Researcher: A phenylalanine sits among aliphatic side chains on a helical face of our target, an HTH deoR-type domain-containing protein from the Patescibacteria group.

The target sequence is: MQEDLDLAKITLDAFHSIVYLSFLVKDSGLRERLIARAKPLLDRPGRSEFERVKMLEQTVACLLDYLELLVYLKSAPLGGLLETQKQVLKLKLIIVSKEKNAHPKKVSKPEEVQIETEKGNDQILDEKIIELVKTRDGCNFKDISGELGGEYSKRTLIRYINKLLARGLIKKKLGLDTRFPSYTVE

The starting minibinder, 90 residues with three helices, is: MSSEKEKAFKELSEEVYENMDESLDFGKSINPDDEEAIDEVIDFMKEMYFNLIMSLLESMNFEDDSDPLDEFESDLDDIIEEFKALRKKQ

The predicted pose of the binder on its target:
Amino acid sequence: MQEDLDLAKITLDAFHSIVYLSFLVKDSGLRERLIARAKPLLDRPGRSEFERVKMLEQTVACLLDYLELLVYLKSAPLGGLLETQKQVLKLKLIIVSKEKNAHPKKVSKPEEVQIETEKGNDQILDEKIIELVKTRDGCNFKDISGELGGEYSKRTLIRYINKLLARGLIKKKLGLDTRFPSYTVE
Amino acid sequence: MSSEKEKAFKELSEEVYENMDESLDFGKSINPDDEEAIDEVIDFMKEMYFNLIMSLLESMNFEDDSDPLDEFESDLDDIIEEFKALRKKQ
């Protein structure tokens, strides 16, 4: 709870410094690569806490290596590069602390409330979401929750949308003309 | 929904909004004419902050989460409108 909020805030600080650095990197190719390496900082829906910490650790290691390359190439003002390195290192320190304190299991319960009907329910909800996304141009979360909110909680809808995104069955489109991401079927 | 979880969500969404607003101001001051860089970084921010909020909502198991999500949607809309203004300038 408080520790999860602290991790989220430190991750946001590191991400914020990367956003600032992205404006300072004038070479578009170097900027695109910085952005691509930073995306996994926040893009971890549906993973267990253990897997999320391991992916953050890998992401931070990749970012620190790339930031050293950006320093070597003089790709941005040194002050911005060093500040970003500092924030990513602060994130690394908290990840190391969580790994040392992570015990193999205090995830006492299955995260889902099961379930013998879960298999059928999963397929039915998957199909409903995909059909909504297919048939509605610019379908966003508010559209999905408006249609399915009577049958499913918002948390359930979010969980299934994230699963469909991870499986590649729908795609997220964040247009400059829209308030929130819309979803499409390729 | 516990008031502690609702408070945490509000704090994070307010921080996200402030970060986006500060980043827009910084981008305007550094590269007012570089539409490609501004667009790329704005799209990056929008995608990543939306993923964070969706992930947070999933972990918090809100039963009545219309208010927190509606507040985030409104704040994000303000940022999108500022970004559209940047694009139309150049």

Modeller: Every structure and outcome here reflects a computed view of the interface, not a laboratory measurement. Each variant is compared with the template, the best design so far.

Researcher: In the binder, N19 lies against target H16, and F50 against target F180 and P181. Does N19->S + F50->R bind more or less avidly than the starting design?

Modeller: About equally avidly, by prediction, so the template stays. S19 still touches target H16, while R50 finds no lasting partner. The binder shifts, bringing its N51 to target L42 and taking its F44 off target F15. Gains and losses may offset each other.

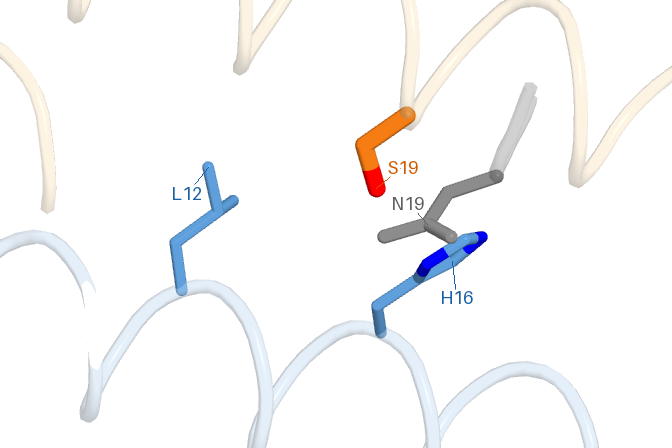
N19->S, with the old side chain in gray, the new one in orange, and target L12 and H16 in blue. Dashes in these pictures mark polar contacts in a single prediction; the discussion ignores those that don't recur across predictions.

Researcher: Binder F44, on helix 2, nestles among target F15, I18, V19, I35, A38 and K39. Binder E58 touches target R159 and hydrogen-bonds to R155 and N162. If built, would F44->L + E58->L beat the template?

Modeller: Probably not; it is predicted to fall far short, with no reliable placement on the target. Leucine may underfill the ring's hydrophobic space, and it cannot make glutamate's side-chain hydrogen bonds, but neither mutation can be blamed alone.

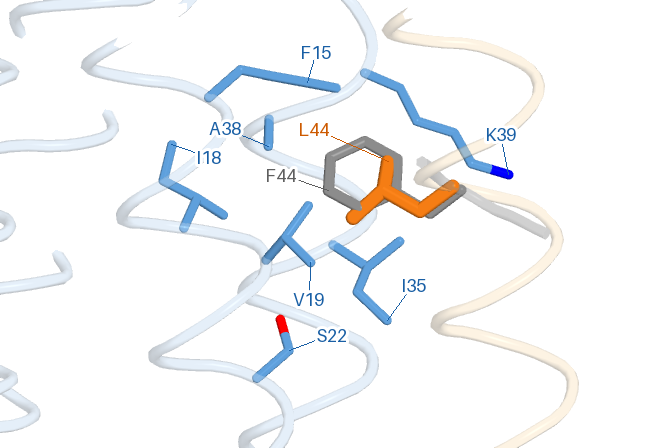
F44->L amid target F15, I18, V19, I35, A38 and K39.

Researcher: Binder S55, also on helix 2, only grazes target R44 and P45. Tell me whether S55->D affects binding.

Modeller: It seems to: predicted binding improves, and this becomes the template. D55 forms a salt bridge with target R52, so a negative charge plausibly suits this basic neighbourhood. Binder D39 and D43 also reach target L176, though binder E73 loses its salt bridge to target K142.

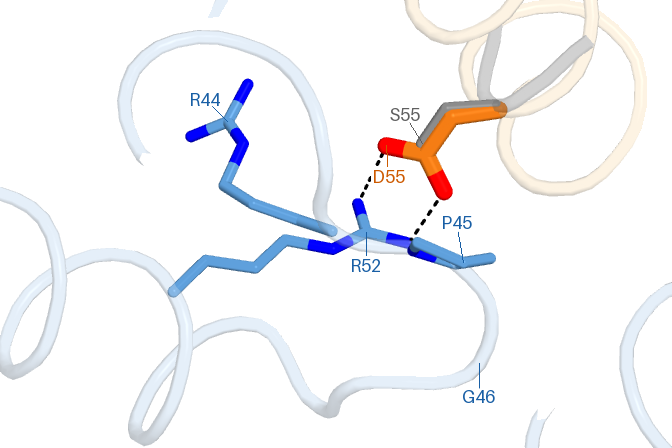
S55->D near target R44, P45, G46 and R52.

Researcher: On helix 1, binder F26 rests against target Y20, F23 and L24. Is F26->K a more or less avid binder than the template?

Modeller: Less avid, in the prediction. Of those partners, K26 keeps only Y20. A flexible, charged side chain probably covers this aromatic and aliphatic patch less well than a ring, and a new hydrogen bond from binder E22 to target Y20 apparently doesn't compensate.

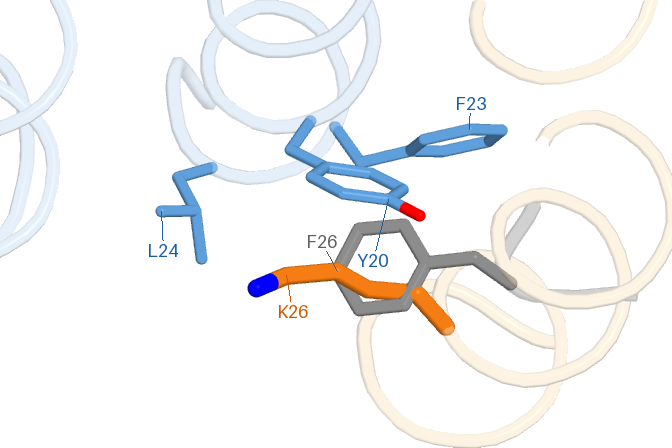
F26->K beside target Y20, F23 and L24.

Researcher: The binder's L12, on helix 1, contacts target L5, A8 and K9. Assuming L12->W were built, would it outdo the template?

Modeller: Probably not; its modelled binding is weaker. W12 meets target A8 and L12, but the binder moves, and its F44 loses target F15. The bulky indole may not fit between the helices without disturbing their alignment.

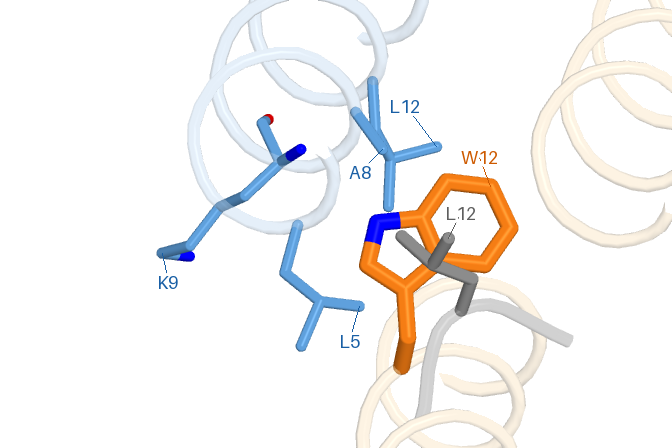
Binder L12->W with target L5, A8, K9 and L12.

Researcher: Binder V41, on helix 2, sits against target S22 and F23, and binder E73, on helix 3, against target F180. Does V41->R + E73->D change binding?

Modeller: It seems to: predicted binding weakens greatly, and no dependable arrangement emerges. A long, charged arginine in a snug valine site is a plausible cause, although the shorter acid at 73 may contribute.

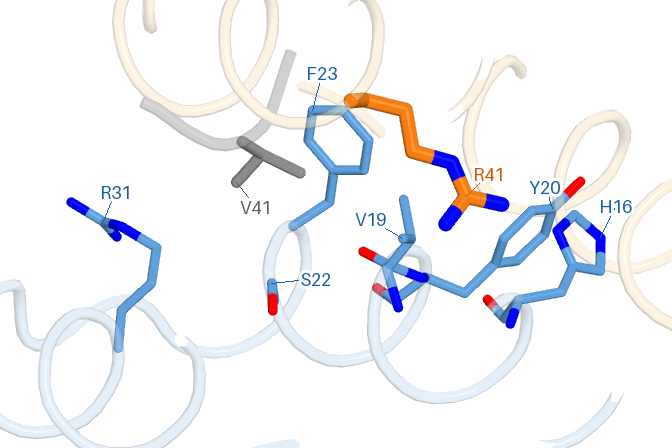
V41->R laid onto the earlier design's pose, near target V19, S22, F23 and R31.

Researcher: Binder A8, on helix 1, touches target L5, while binder L56, on helix 2, has no consistent partner. May I ask whether A8->L + L56->F binds more or less avidly?

Modeller: More avidly, the prediction says, and both mutations join D55 in the template. L8 reaches target M1, and F56 lies against target D4 and L5. Binder E4 and E11 add contacts nearby. The larger hydrophobic side chains probably cover the start of the target's helix more fully, though their separate shares are unknown.

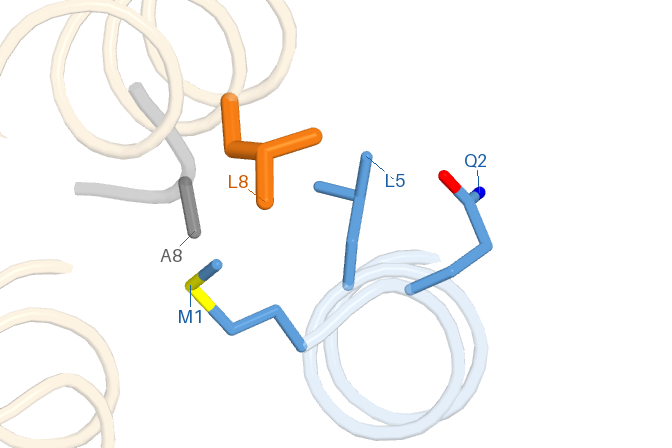
Binder A8->L with target M1, Q2 and L5.

Researcher: In this template, binder F26 still meets target Y20, F23 and L24. Would F26->K come out ahead here?

Modeller: Probably not; it is expected to fall far behind, with no trustworthy docking position. Lysine loses in both backgrounds, suggesting that this patch prefers a hydrophobic partner. The contacts don't explain why the penalty is larger here.

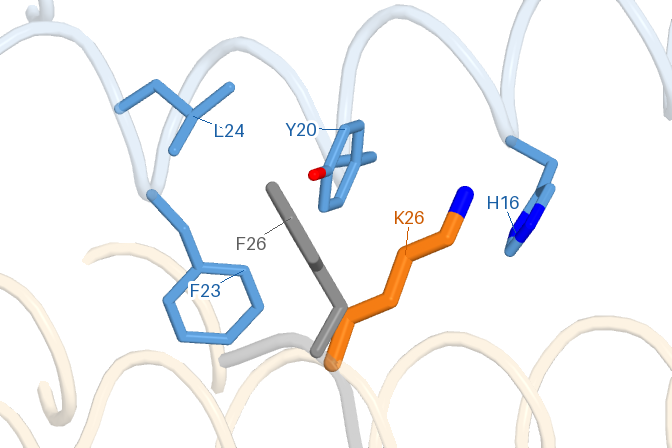
F26->K with target H16, Y20, F23 and L24.

Researcher: Binder L8 now leans on target M1. Tell me whether L8->S makes a difference.

Modeller: It appears to: computed binding drops steeply, and the binder's position becomes uncertain. F56 is still present, so position 8 matters in its own right in this template. Small, polar serine probably cannot replace leucine's nonpolar contact, and it may also weaken the helix.

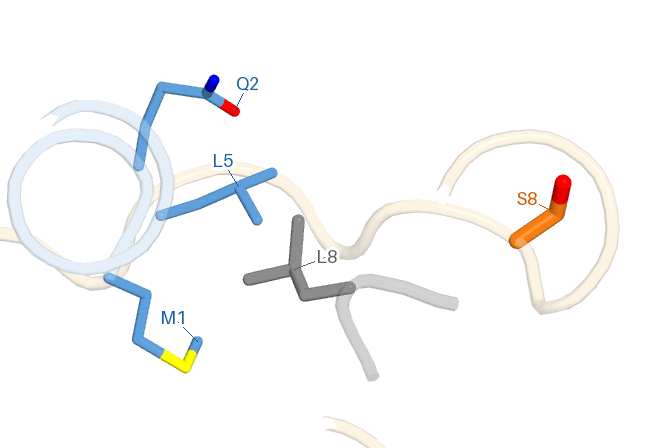
L8->S laid onto the earlier design's pose, beside target M1, Q2 and L5.

Researcher: Binder M48, in the middle of helix 2, contacts target F15 and K39. Does M48->Q bind more or less avidly?

Modeller: Far less avidly, by prediction, with no well-defined complex. Glutamine is close to methionine in size, which points to polarity: its amide would probably give up water without finding hydrogen-bond partners beside the target's phenyl ring.

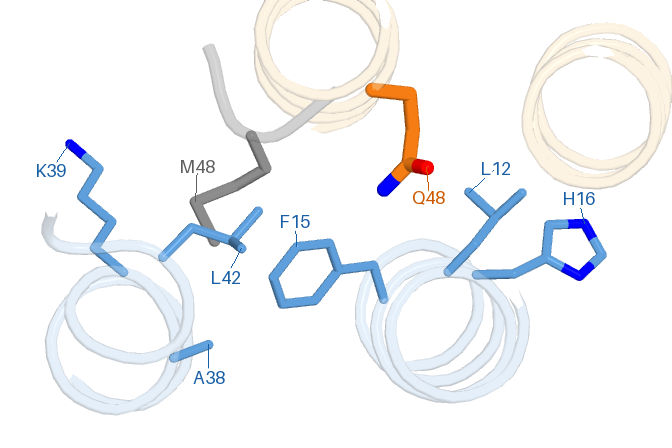
M48->Q laid onto the earlier design's pose, near target F15, A38, K39 and L42.

Researcher: Binder I30, at the end of helix 1, just brushes target F23 and L24. If I30->F were made, would it beat the template?

Modeller: Probably not; predicted binding is much weaker, and the binder has no convincing placement. The ring might crowd this edge or disturb the binder's own packing, but such light contacts offer little explanation.

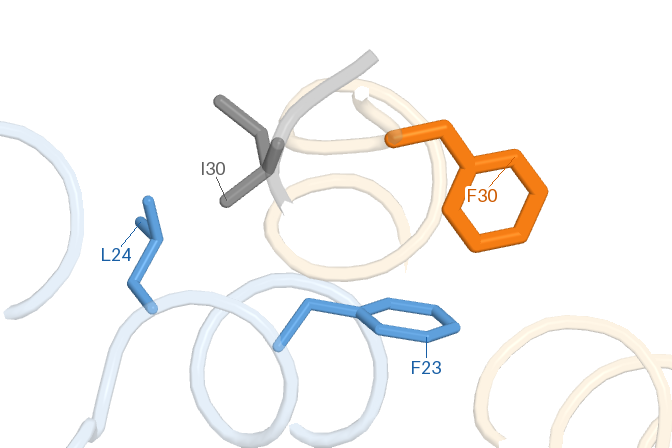
I30->F laid onto the earlier design's pose, next to target F23 and L24.

Researcher: Does I30->L, at that same light contact with target F23 and L24, affect binding?

Modeller: It seems to: modelled binding weakens sharply. The binder adopts a different orientation, in which L30 only skims target Q2. Leucine is the same size as isoleucine, so bulk alone cannot explain both substitutions. Isoleucine's branching close to the backbone may be what matters.

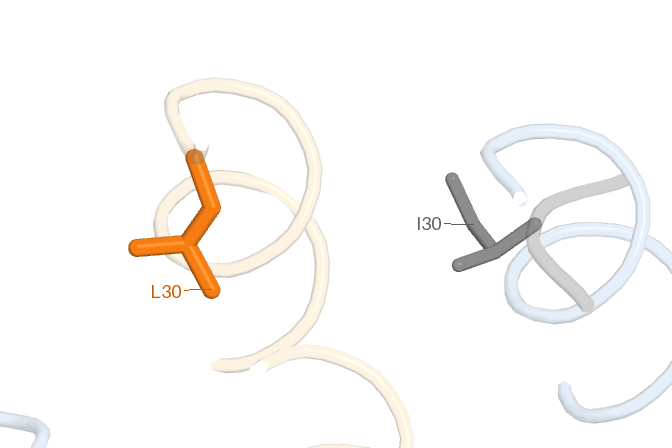
I30->L, with the old binder laid onto the new pose.

Researcher: Binder L52, on helix 2, is surrounded by target A8, T11, L12 and L42. Is L52->K more or less avid than the template?

Modeller: Much less avid, in the prediction, and no credible binding mode appears. That surface is mostly nonpolar, so lysine would probably bury a charge with no acid to balance it.

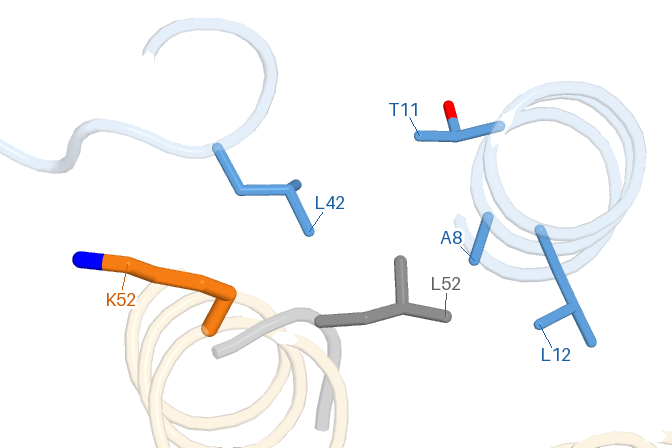
L52->K laid onto the earlier design's pose, among target A8, T11, L12 and L42.

Researcher: Binder V16, on helix 1, touches target L12, and binder M45, on helix 2, touches target V19. Would V16->Y + M45->L bind better than the template?

Modeller: Probably not; it is predicted to do far worse, leaving the arrangement of the chains unresolved. Tyrosine may be too large for the valine's space, or branched leucine may fit less well than flexible methionine. The pair doesn't separate these possibilities.

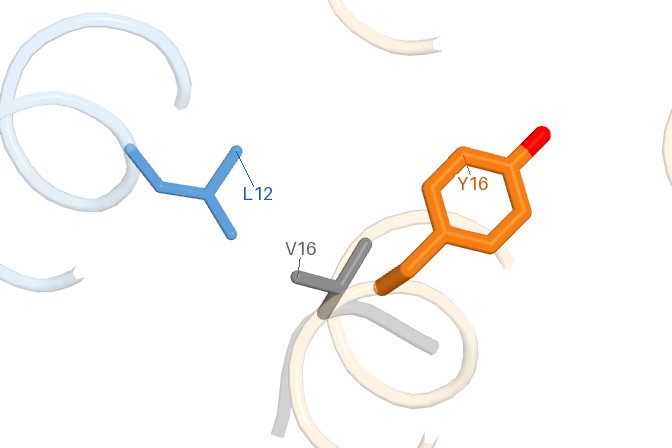
V16->Y beside target L12.

Researcher: Back at binder M48, against target F15 and K39, tell me whether M48->L affects binding.

Modeller: It seems to: predicted binding improves, and L48 enters the template. It keeps target F15 and exchanges K39 for L42. Binder E47 also gains target L42 as binder L52 loses it, and binder E58 forms a salt bridge with target R155. Taken with glutamine's result, this suggests a site that needs a nonpolar side chain and suits leucine's compact shape.

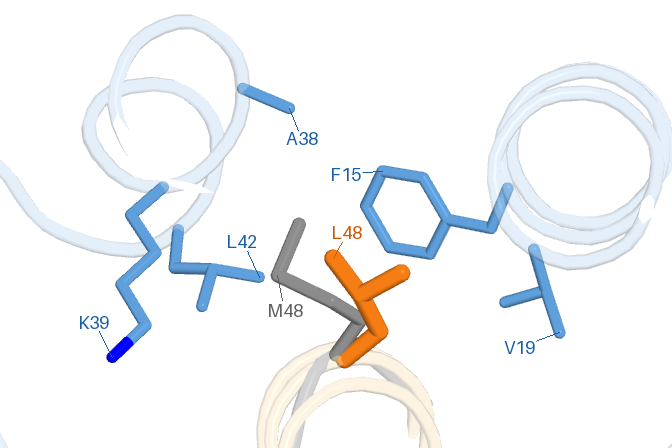
M48->L with target F15, V19, A38, K39 and L42.

Researcher: Binder V41 still sits against target S22 and F23. Does V41->L bind more or less avidly?

Modeller: Far less avidly, as modelled. L41 keeps those partners and adds target R31, but the binder shifts, and its E40 loses both the salt bridge to R31 and the contact with target I35. Extra length seems to displace a useful neighbour, which would also fit the earlier arginine variant.

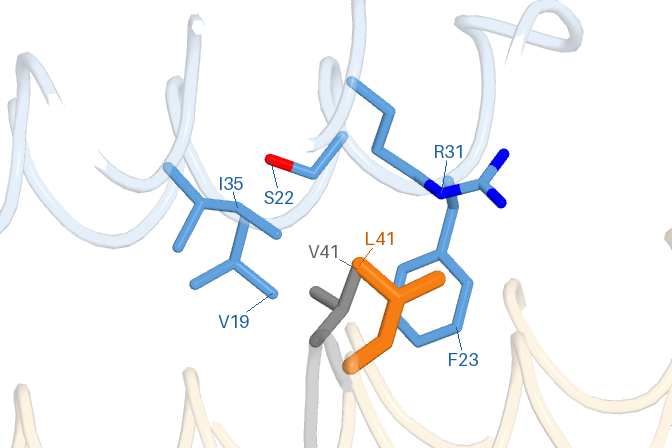
V41->L near target V19, S22, F23, R31 and I35.

Researcher: Binder P32, in the loop after helix 1, makes no persistent contact with the target. Assuming P32->M were built, would it beat the template?

Modeller: Probably not; its predicted binding falls far short. M32 reaches target F23, and binder D77 gains a salt bridge with target R179, but the binder moves and its E15 leaves target L12. Proline's rigidity may help position the adjoining helices, though the contacts alone don't establish that.

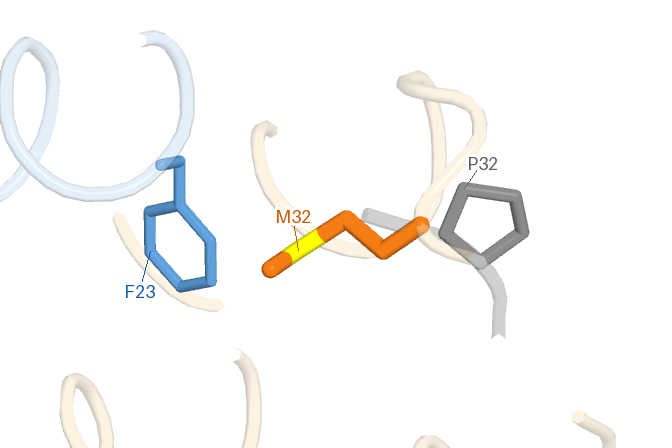
P32->M beside target F23.

Researcher: Which design comes out best overall?

Modeller: The one carrying A8->L + M48->L + S55->D + L56->F. It is predicted to bind far better than the starting design, and its interface is modelled with confidence.

Its sequence is: MSSEKEKLFKELSEEVYENMDESLDFGKSINPDDEEAIDEVIDFMKELYFNLIMDFLESMNFEDDSDPLDEFESDLDDIIEEFKALRKKQ

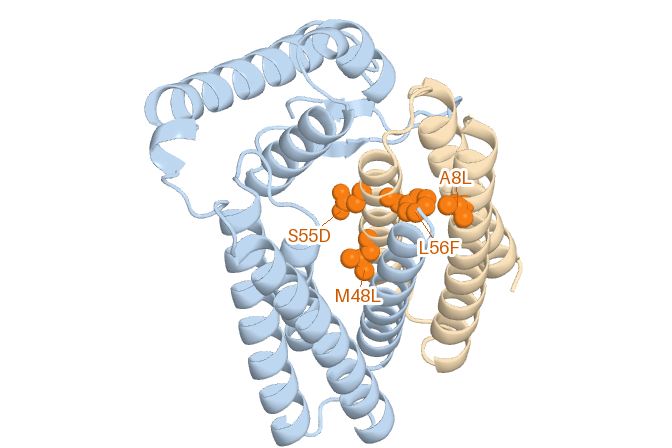
The whole final complex, with the target pale blue, the binder pale orange, and side chains that differ from the start as orange spheres.

Researcher: What does this target want from a binder?

Modeller: The predictions favor a closely fitted hydrophobic strip along the target's first helix. At one end, binder L8 and F56 cover target M1 and L5. In the middle, binder L48 and L52 supply nonpolar packing around target F15, while binder F44 lies between target I18 and I35, although its ring is never tested alone. At the other end, target F23 and its neighbours appear to prefer a large hydrophobic side chain at binder position 26, isoleucine at 30 and a small valine at 41.

Around that strip, the predictions favor acids facing the target's basic residues: binder E40 pairs with target R31, E47 with target K39, and D55 and E58 with target R155. D55 initially pairs with target R52, so its charge may matter more than its exact partner.

They argue against polar or charged replacements at binder positions 8, 26, 48 and 52, extra bulk at 12 and 41, and giving up the loop proline for a new contact. Even conservative swaps depend on their site: leucine improves predicted binding at 48, yet greatly weakens it at 30 and 41.